User: How can a small helical binder grip a surface where exposed hydrophobic side chains lie among charged and polar groups that are costly to strip of water? The target is ribosome-binding factor A from Alphaproteobacteria.

Target sequence: MKRNIKEPSSRQLKVGENLRKAISFLLQNHSFHNPIIDKSSILVSEVKISPDLSNASVYISTLGGLNNSQELIYALNNSFKPLKGPLTRELKLRRAPNLTFMLDDSFERQVYIDNLIENAKK

Starting minibinder: QEEEEEDSLSPELMRRYMKDMIRYLRRLLREVERAAGNPEALRAAKRKALVAAANFRNIFGDDEDALEIVRGFLRRVEAVQ

Predicted complex (target, then binder):
Amino acid sequence: MKRNIKEPSSRQLKVGENLRKAISFLLQNHSFHNPIIDKSSILVSEVKISPDLSNASVYISTLGGLNNSQELIYALNNSFKPLKGPLTRELKLRRAPNLTFMLDDSFERQVYIDNLIENAKK
Amino acid sequence: QEEEEEDSLSPELMRRYMKDMIRYLRRLLREVERAAGNPEALRAAKRKALVAAANFRNIFGDDEDALEIVRGFLRRVEAVQ
Repeated sequence: MKRNIKEPSSRQLKVGENLRKAISFLLQNHSFHNPIIDKSSILVSEVKISPDLSNASVYISTLGGLNNSQELIYALNNSFKPLKGPLTRELKLRRAPNLTFMLDDSFERQVYIDNLIENAKK
Repeated sequence: QEEEEEDSLSPELMRRYMKDMIRYLRRLLREVERAAGNPEALRAAKRKALVAAANFRNIFGDDEDALEIVRGFLRRVEAVQ
């Protein structure tokens, strides 16, 4: 039961973290047979899940510009529809959350990517 | 009540993720090495490798042995000219 709090619960945070890991793995290692997705360098920055665990917002970033960002988001939302059930089953969730992919163009995520590049120069 | 650690990522699943992602990192390192001497191709290959390293850290960031693997990978990627 939701406690009517504005902050995410411990369970929301844990499920969000598990979804982030599984989606990150799939984006790199699953062949979507969609050149827009397969040619993109996609990083999952955050997964926010609703209190009842029925909806998950998946925030992604890309390297190399976002000239067709609407097209990428549309492709992702369609390509994960058939994976939603298997993903939920693999994670042993009681319900299949709806996944909605969104661009994360926040300054903090760009700084994270820049720092990763800088650390690689060590 | 049921805790997330019982209903979430099993050690077996995490081992499979690790194995497959390390294989992918090795493929990317070979791609970077093949791009040596071609500046545009090298930049693209390194960028792809950096994103893969970030995703690896996103999954295994609390595993010290895994972090050492990704650091070694990144040093090798950076070394290619």

Reply: It has to cover the greasy patches while giving buried polar groups a partner. Initially, the binder's leading loop and helix 1 meet the target around N18, F25 and L91, helix 2 crosses target residues S41 to V44, and helix 3 reaches target A120. Every structure and binding effect here is a computed judgment about the interface, not a measurement.

User: Should E2→Q be considered a downgrade from the starting design?

Reply: No, it is predicted to be a lateral move. Neither glutamate nor glutamine keeps a steady target contact from this spot in the leading loop. The starting sequence remains the working design.

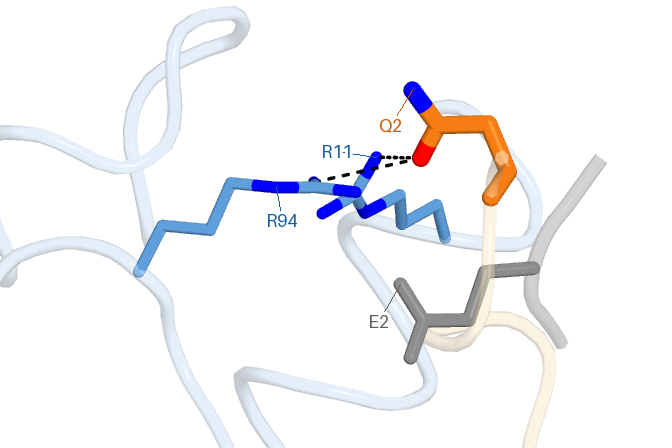
E2→Q with target R11 and R94, showing the old side chain in gray, the new in orange and target residues in blue. Only one of the repeated predictions is pictured each time, with dashes for its possible hydrogen bonds; the text follows the consensus of the predictions, so the two can differ.

User: Which way does E6→D + L9→A + L50→K shift affinity?

Reply: Downward, by prediction. In the loop, D6 gains a salt bridge to target R11, but A9 loses leucine's packing against target K21 and L91. On helix 2, K50 still meets target I117. Lost packing may outweigh the new charge pair, though no edit is isolated.

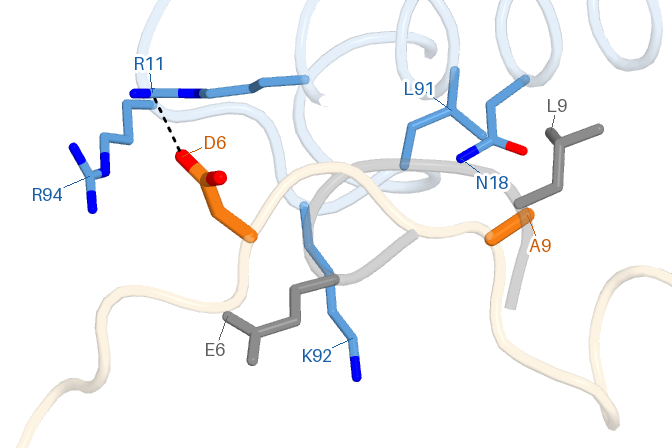
E6→D + L9→A with target R11, N18 and L91, the old binder laid onto the new pose.

User: Rank D7→W + S8→N + A52→L + I59→H against the working design.

Reply: The working design is predicted to bind far more strongly. This candidate cannot be placed reliably, so its contacts are unknown. One suspect is polar histidine replacing I59, which rests against target K21, S24 and F25.

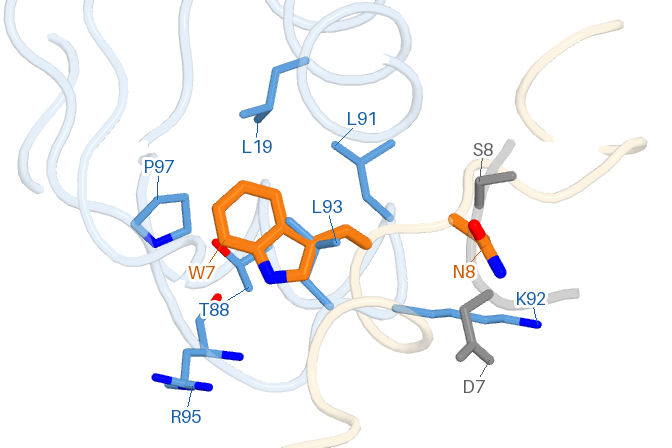
D7→W + S8→N laid onto the earlier pose, with target L91, K92 and L93.

User: I'm tempted to drop V51→T. Would I miss a better binder?

Reply: No, drop it; predicted binding declines. On helix 2, valine touches target S41 and L63, while threonine keeps only S41. The two are similar in shape, so the likely problem is a hydroxyl where the target's leucine favors a methyl.

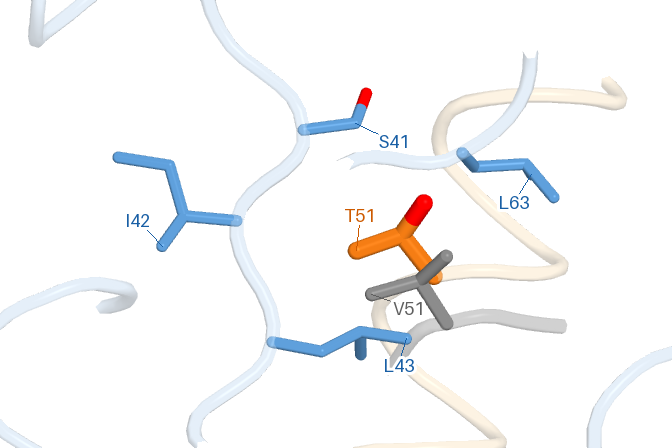
V51→T with target S41, I42, L43 and L63.

User: Is E4→D + R57→A + N58→A + E78→F better, worse or the same?

Reply: Worse, as modelled. On helix 2, A57 gives up packing against target L116, and A58 loses the hydrogen bond to the target's V44 backbone. F78 on helix 3 trades target A120 and K121 for I117, apparently without compensating. D4 stays free.

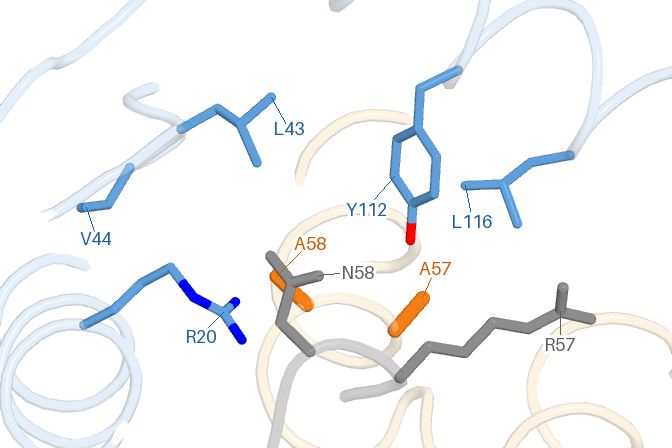
R57→A + N58→A with target R20, V44, Y112 and L116.

User: Rate A54→G for binding.

Reply: Harmful, the prediction suggests. Alanine's methyl on helix 2 sits against target L43 and Y112, which glycine only grazes. The pose shifts, and binder L9, L13 and Y17 lose contacts too. The methyl probably helps seat the helix, which glycine may also loosen.

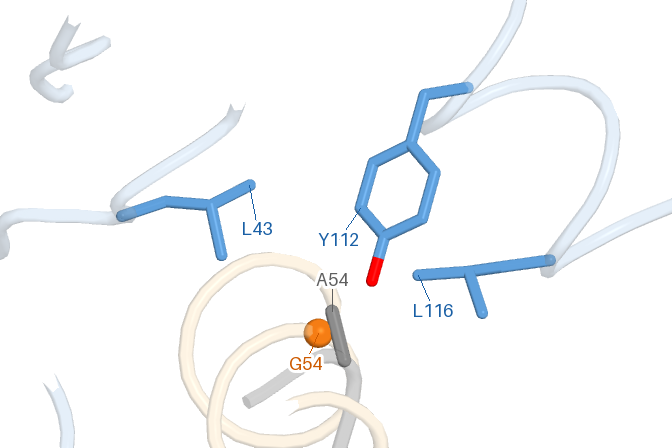
A54→G with target L43, Y112 and L116.

User: Is S8→E + V51→K + E78→A a downgrade?

Reply: Yes, a large predicted one, with no dependable binding arrangement. Lysine brings length and charge to valine's place beside target L63, a plausible cause, although the other edits may contribute.

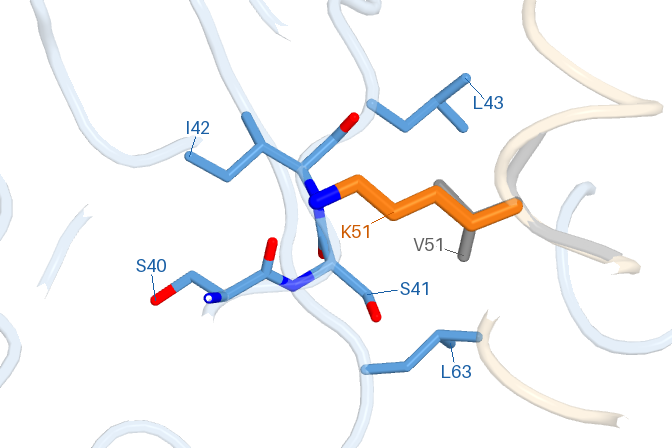
V51→K laid onto the earlier pose, with target S41, L43 and L63.

User: Predict how D7→M + L9→F + R47→P shifts affinity.

Reply: Downward; affinity is expected to drop. Yet M7 gains target V15, L93 and N18, F9 adds target A22, and P47 keeps target L63. These contacts don't explain the decline. Binder A54 does leave target L43, and proline may disturb helix 2.

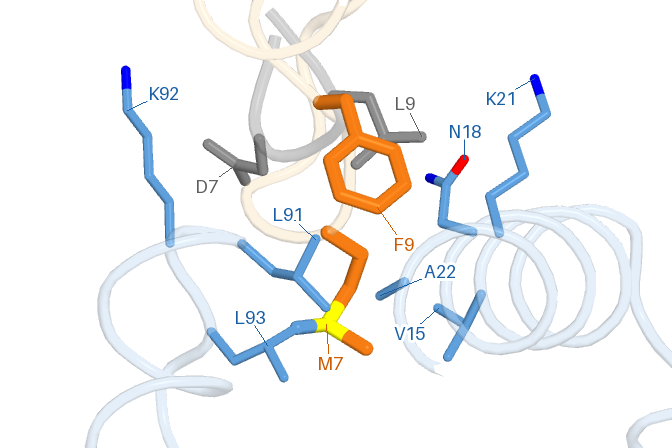
D7→M + L9→F with target V15, N18, A22 and L93.

User: Which binds more strongly, S8→T + A52→F + N55→D or the working design?

Reply: The working design, by a wide computed margin. The candidate finds no convincing placement. Binder N55 on helix 2 hydrogen-bonds to target Q28 and the I42 backbone, and aspartate cannot donate as that amide does. Bulky F52 might also crowd target Q28.

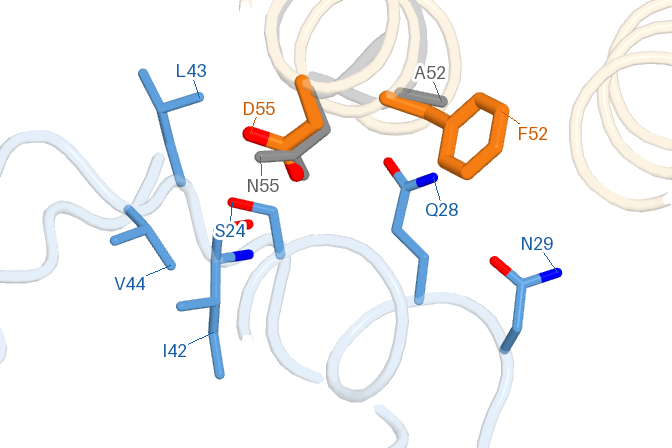
A52→F + N55→D laid onto the earlier pose, with target S24, Q28 and I42.

User: Would discarding M21→E mean missing a better binder?

Reply: No, predicted binding falls sharply, leaving no trustworthy pose. Methionine on helix 1 lies against target F25. Glutamate would press a charge onto that aromatic ring, probably shedding water for little return.

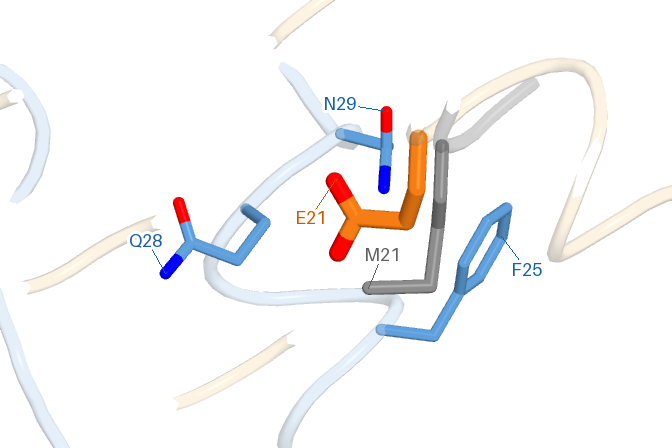
M21→E with target F25, Q28 and N29.

User: Does E4→D + R47→F + I59→V come out better, worse or the same?

Reply: Better in the prediction, so it becomes the working design. On helix 2, F47 covers target G64 as well as L63, while V59 keeps target K21 but releases S24 and F25. Binder N58 gains a hydrogen bond to target R20, and D4 stays free. A ring may suit the target's L63 patch better than arginine does, but the credit cannot be divided.

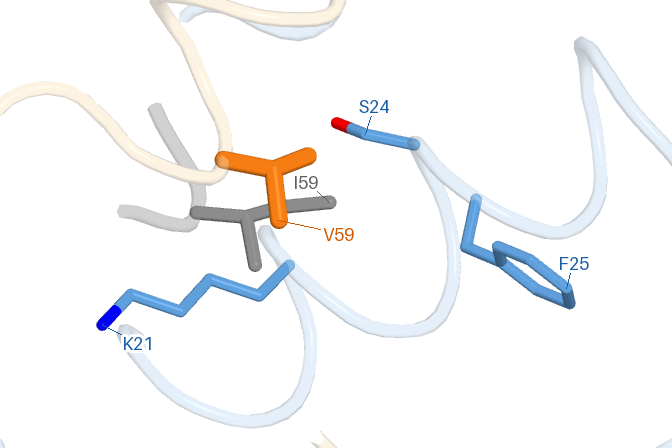
I59→V with target K21, S24 and F25.

User: How do you rate D7→G?

Reply: Beneficial, as computed, and it is carried forward. Aspartate only brushes target K14, whereas glycine's backbone hydrogen-bonds to target N18 and the L91 backbone. Binder E6 gains a salt bridge to target R11 and packing against L93, though binder L50 leaves target I117. Glycine's flexibility probably lets the loop lie closer.

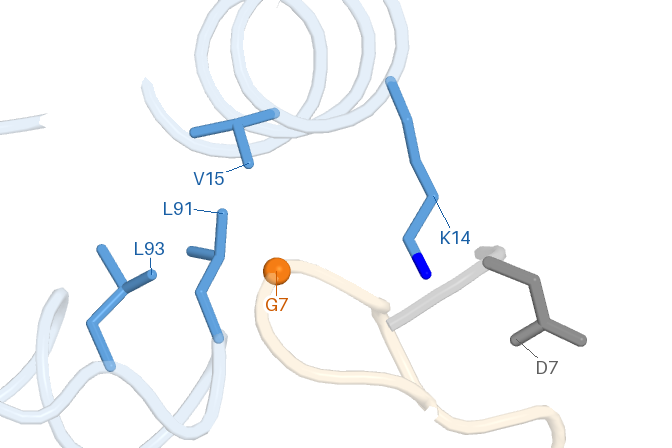
D7→G with target K14, V15, L91 and L93, the old binder laid onto the new pose.

User: Should L50→Q + A53→L + N55→Q + R57→H count as a downgrade?

Reply: Yes, these helix 2 edits are a predicted downgrade. Q55 bonds to the target's I42 backbone but loses asparagine's bonds to target S24 and Q28, perhaps through its extra length. Q50 loses target K121, L53 finds no partner, and H57 moves from target N119 and A120 to Y112 and L116. Any of them could contribute.

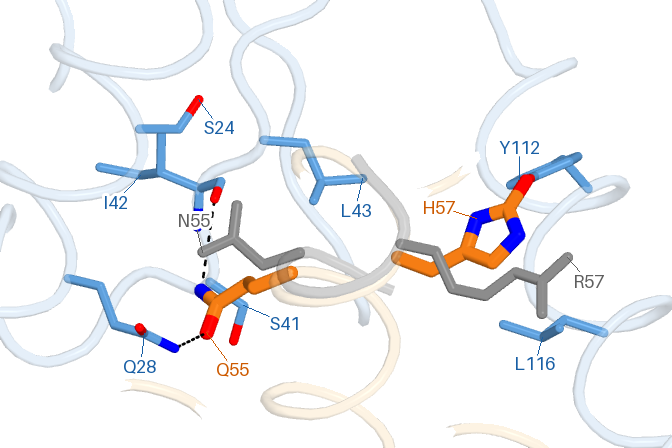
N55→Q + R57→H with target Q28, I42, Y112 and L116.

User: In which direction does L9→V move affinity?

Reply: Steeply downward, by prediction. Leucine in the loop spans target N18 and L91, while the shorter valine reaches only N18. As a lone edit, this suggests that reach matters here as well as hydrophobicity.

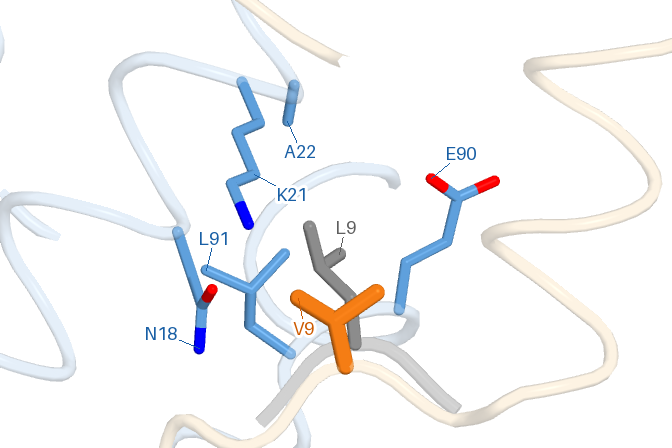
L9→V with target N18, K21 and L91.

User: Rank L9→V + F47→H + L50→I against the working design.

Reply: The working design is expected to bind much more strongly. V9 retains target N18 and L91 this time, so losing L91 cannot be valine's whole problem; its branched shape may fit poorly. H47 also loses target L63, and I50 loses target K121.

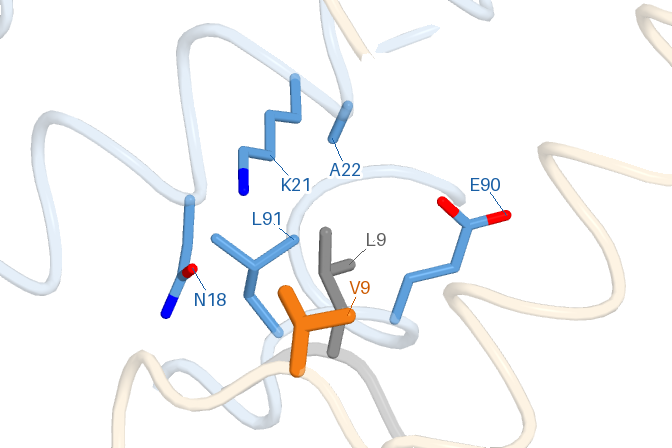
L9→V with target N18, A22, E90 and L91.

User: If I drop D20→L + Y24→V + V70→L + E78→L, do I miss a better binder?

Reply: Yes, keep it; predicted binding improves, making it the working design. On helix 1, L20 keeps aspartate's contacts with target F25 and N29, while V24 eases off target Q28, which binder M21 now meets. On helix 3, L78 gains target I117 and L70 stays off the interface. Replacing acids beside hydrophobic target residues plausibly helps, though no edit is tested alone.

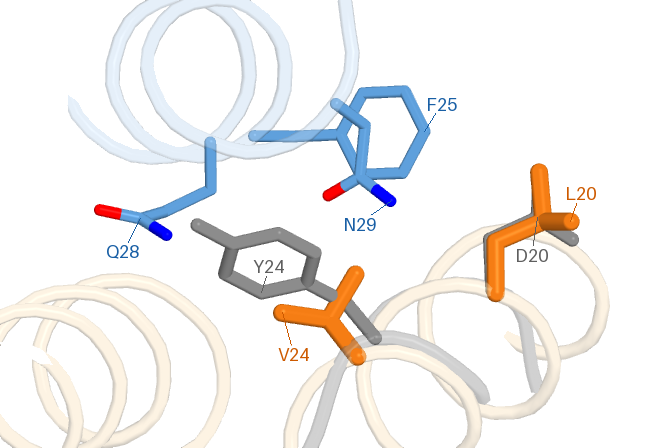
D20→L + Y24→V with target F25, Q28 and N29.

User: Is E3→N + L13→R + A52→L better, worse or the same?

Reply: Far worse, as modelled. R13 on helix 1 adds a salt bridge to target E90, L52 presses against target Q28, and N3 is free. However, binder Y17, M21 and N58 lose contacts with target A22, Q28 and S24, respectively. The larger side chains may disturb the surrounding fit.

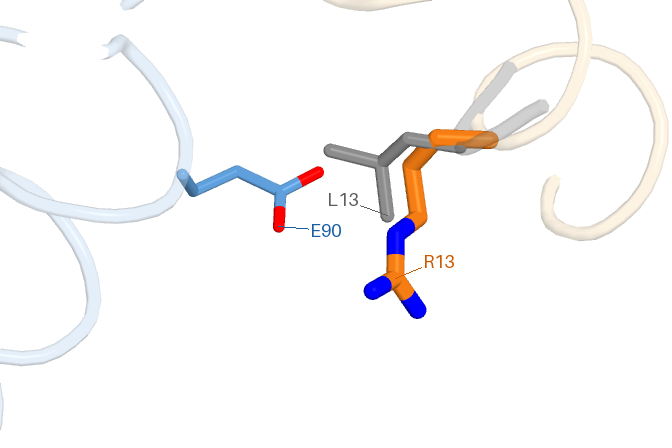
L13→R with target E90.

User: Rate Y17→Q + V51→S + V59→W.

Reply: Very harmful, by prediction, and no reliable pose emerges. The edits remove a ring that lies on target A22 and F25, put a hydroxyl beside target L63, and add bulk near target K21. Each is a plausible cause.

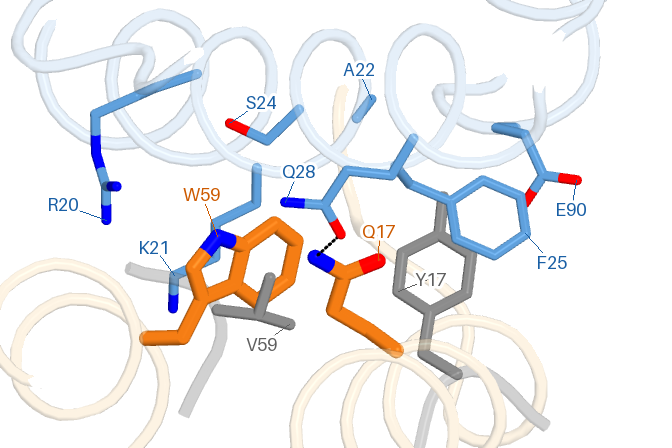
Y17→Q + V59→W with target K21, A22, F25 and E90.

User: Is V51→L + N55→T + L78→M a downgrade?

Reply: Yes, a large predicted one. L51 and M78 keep the same target partners, but T55 merely rests against target S24 and Q28, without asparagine's hydrogen bonds to Q28 and the I42 backbone. That loss is the likeliest explanation, although leucine's bulk may matter too.

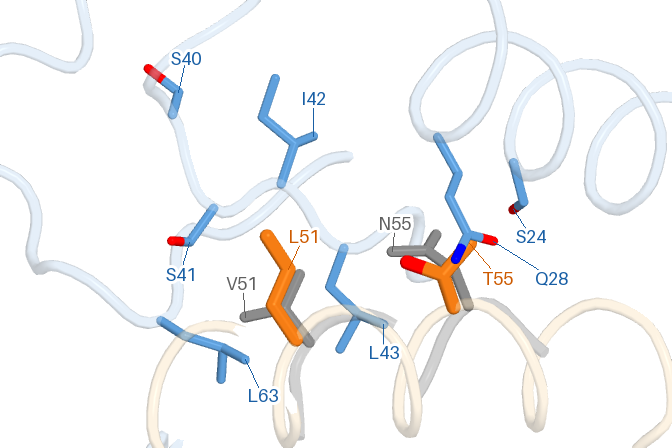
V51→L + N55→T with target Q28, S41, I42 and L63.

User: Which design is best overall?

Reply: The one carrying E4→D + D7→G + D20→L + Y24→V + R47→F + I59→V + V70→L + E78→L. It is predicted to bind far better than the start, with a confidently modelled interface.

Final sequence: QEEDEEGSLSPELMRRYMKLMIRVLRRLLREVERAAGNPEALRAAKFKALVAAANFRNVFGDDEDALEILRGFLRRVLAVQ

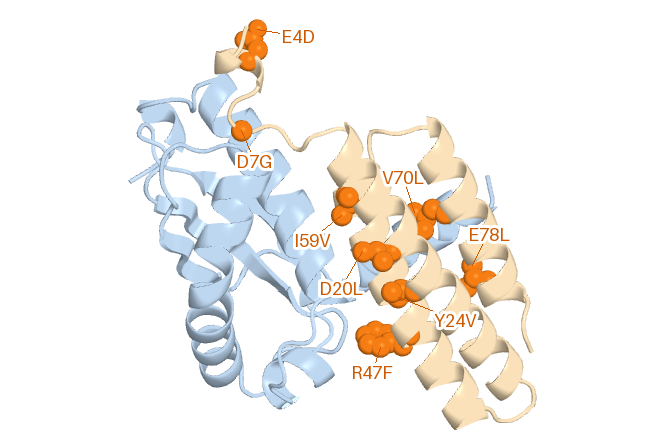
The final complex, with the target pale blue, the binder pale orange and side chains that differ from the start as orange spheres.

User: What does this target want from a binder?

Reply: In the leading loop, the predictions favor glycine at 7, for backbone bonds to target N18 and L91, and leucine at 9. On helix 1, they favor aromatic and nonpolar side chains, Y17, L20 and M21, around target F25. On helix 2, they favor compact, nonpolar V51 and A54, plus asparagines at 55 and 58 that bond to the backbone of the target's strand. F47 against target L63, V59 against target K21 and L78 against target I117 complete the fit. Only for binder positions 7, 9, 21, 51 and 54 do lone edits support these preferences.

The predictions disfavor an acid at binder position 21, polarity at 51, and trimming 9 or 54. With less certainty, they also disfavor replacing either asparagine or adding bulk at 52 or 59. In these models, an extra salt bridge at the edge does not make up for disturbed packing and hydrogen bonds at the center.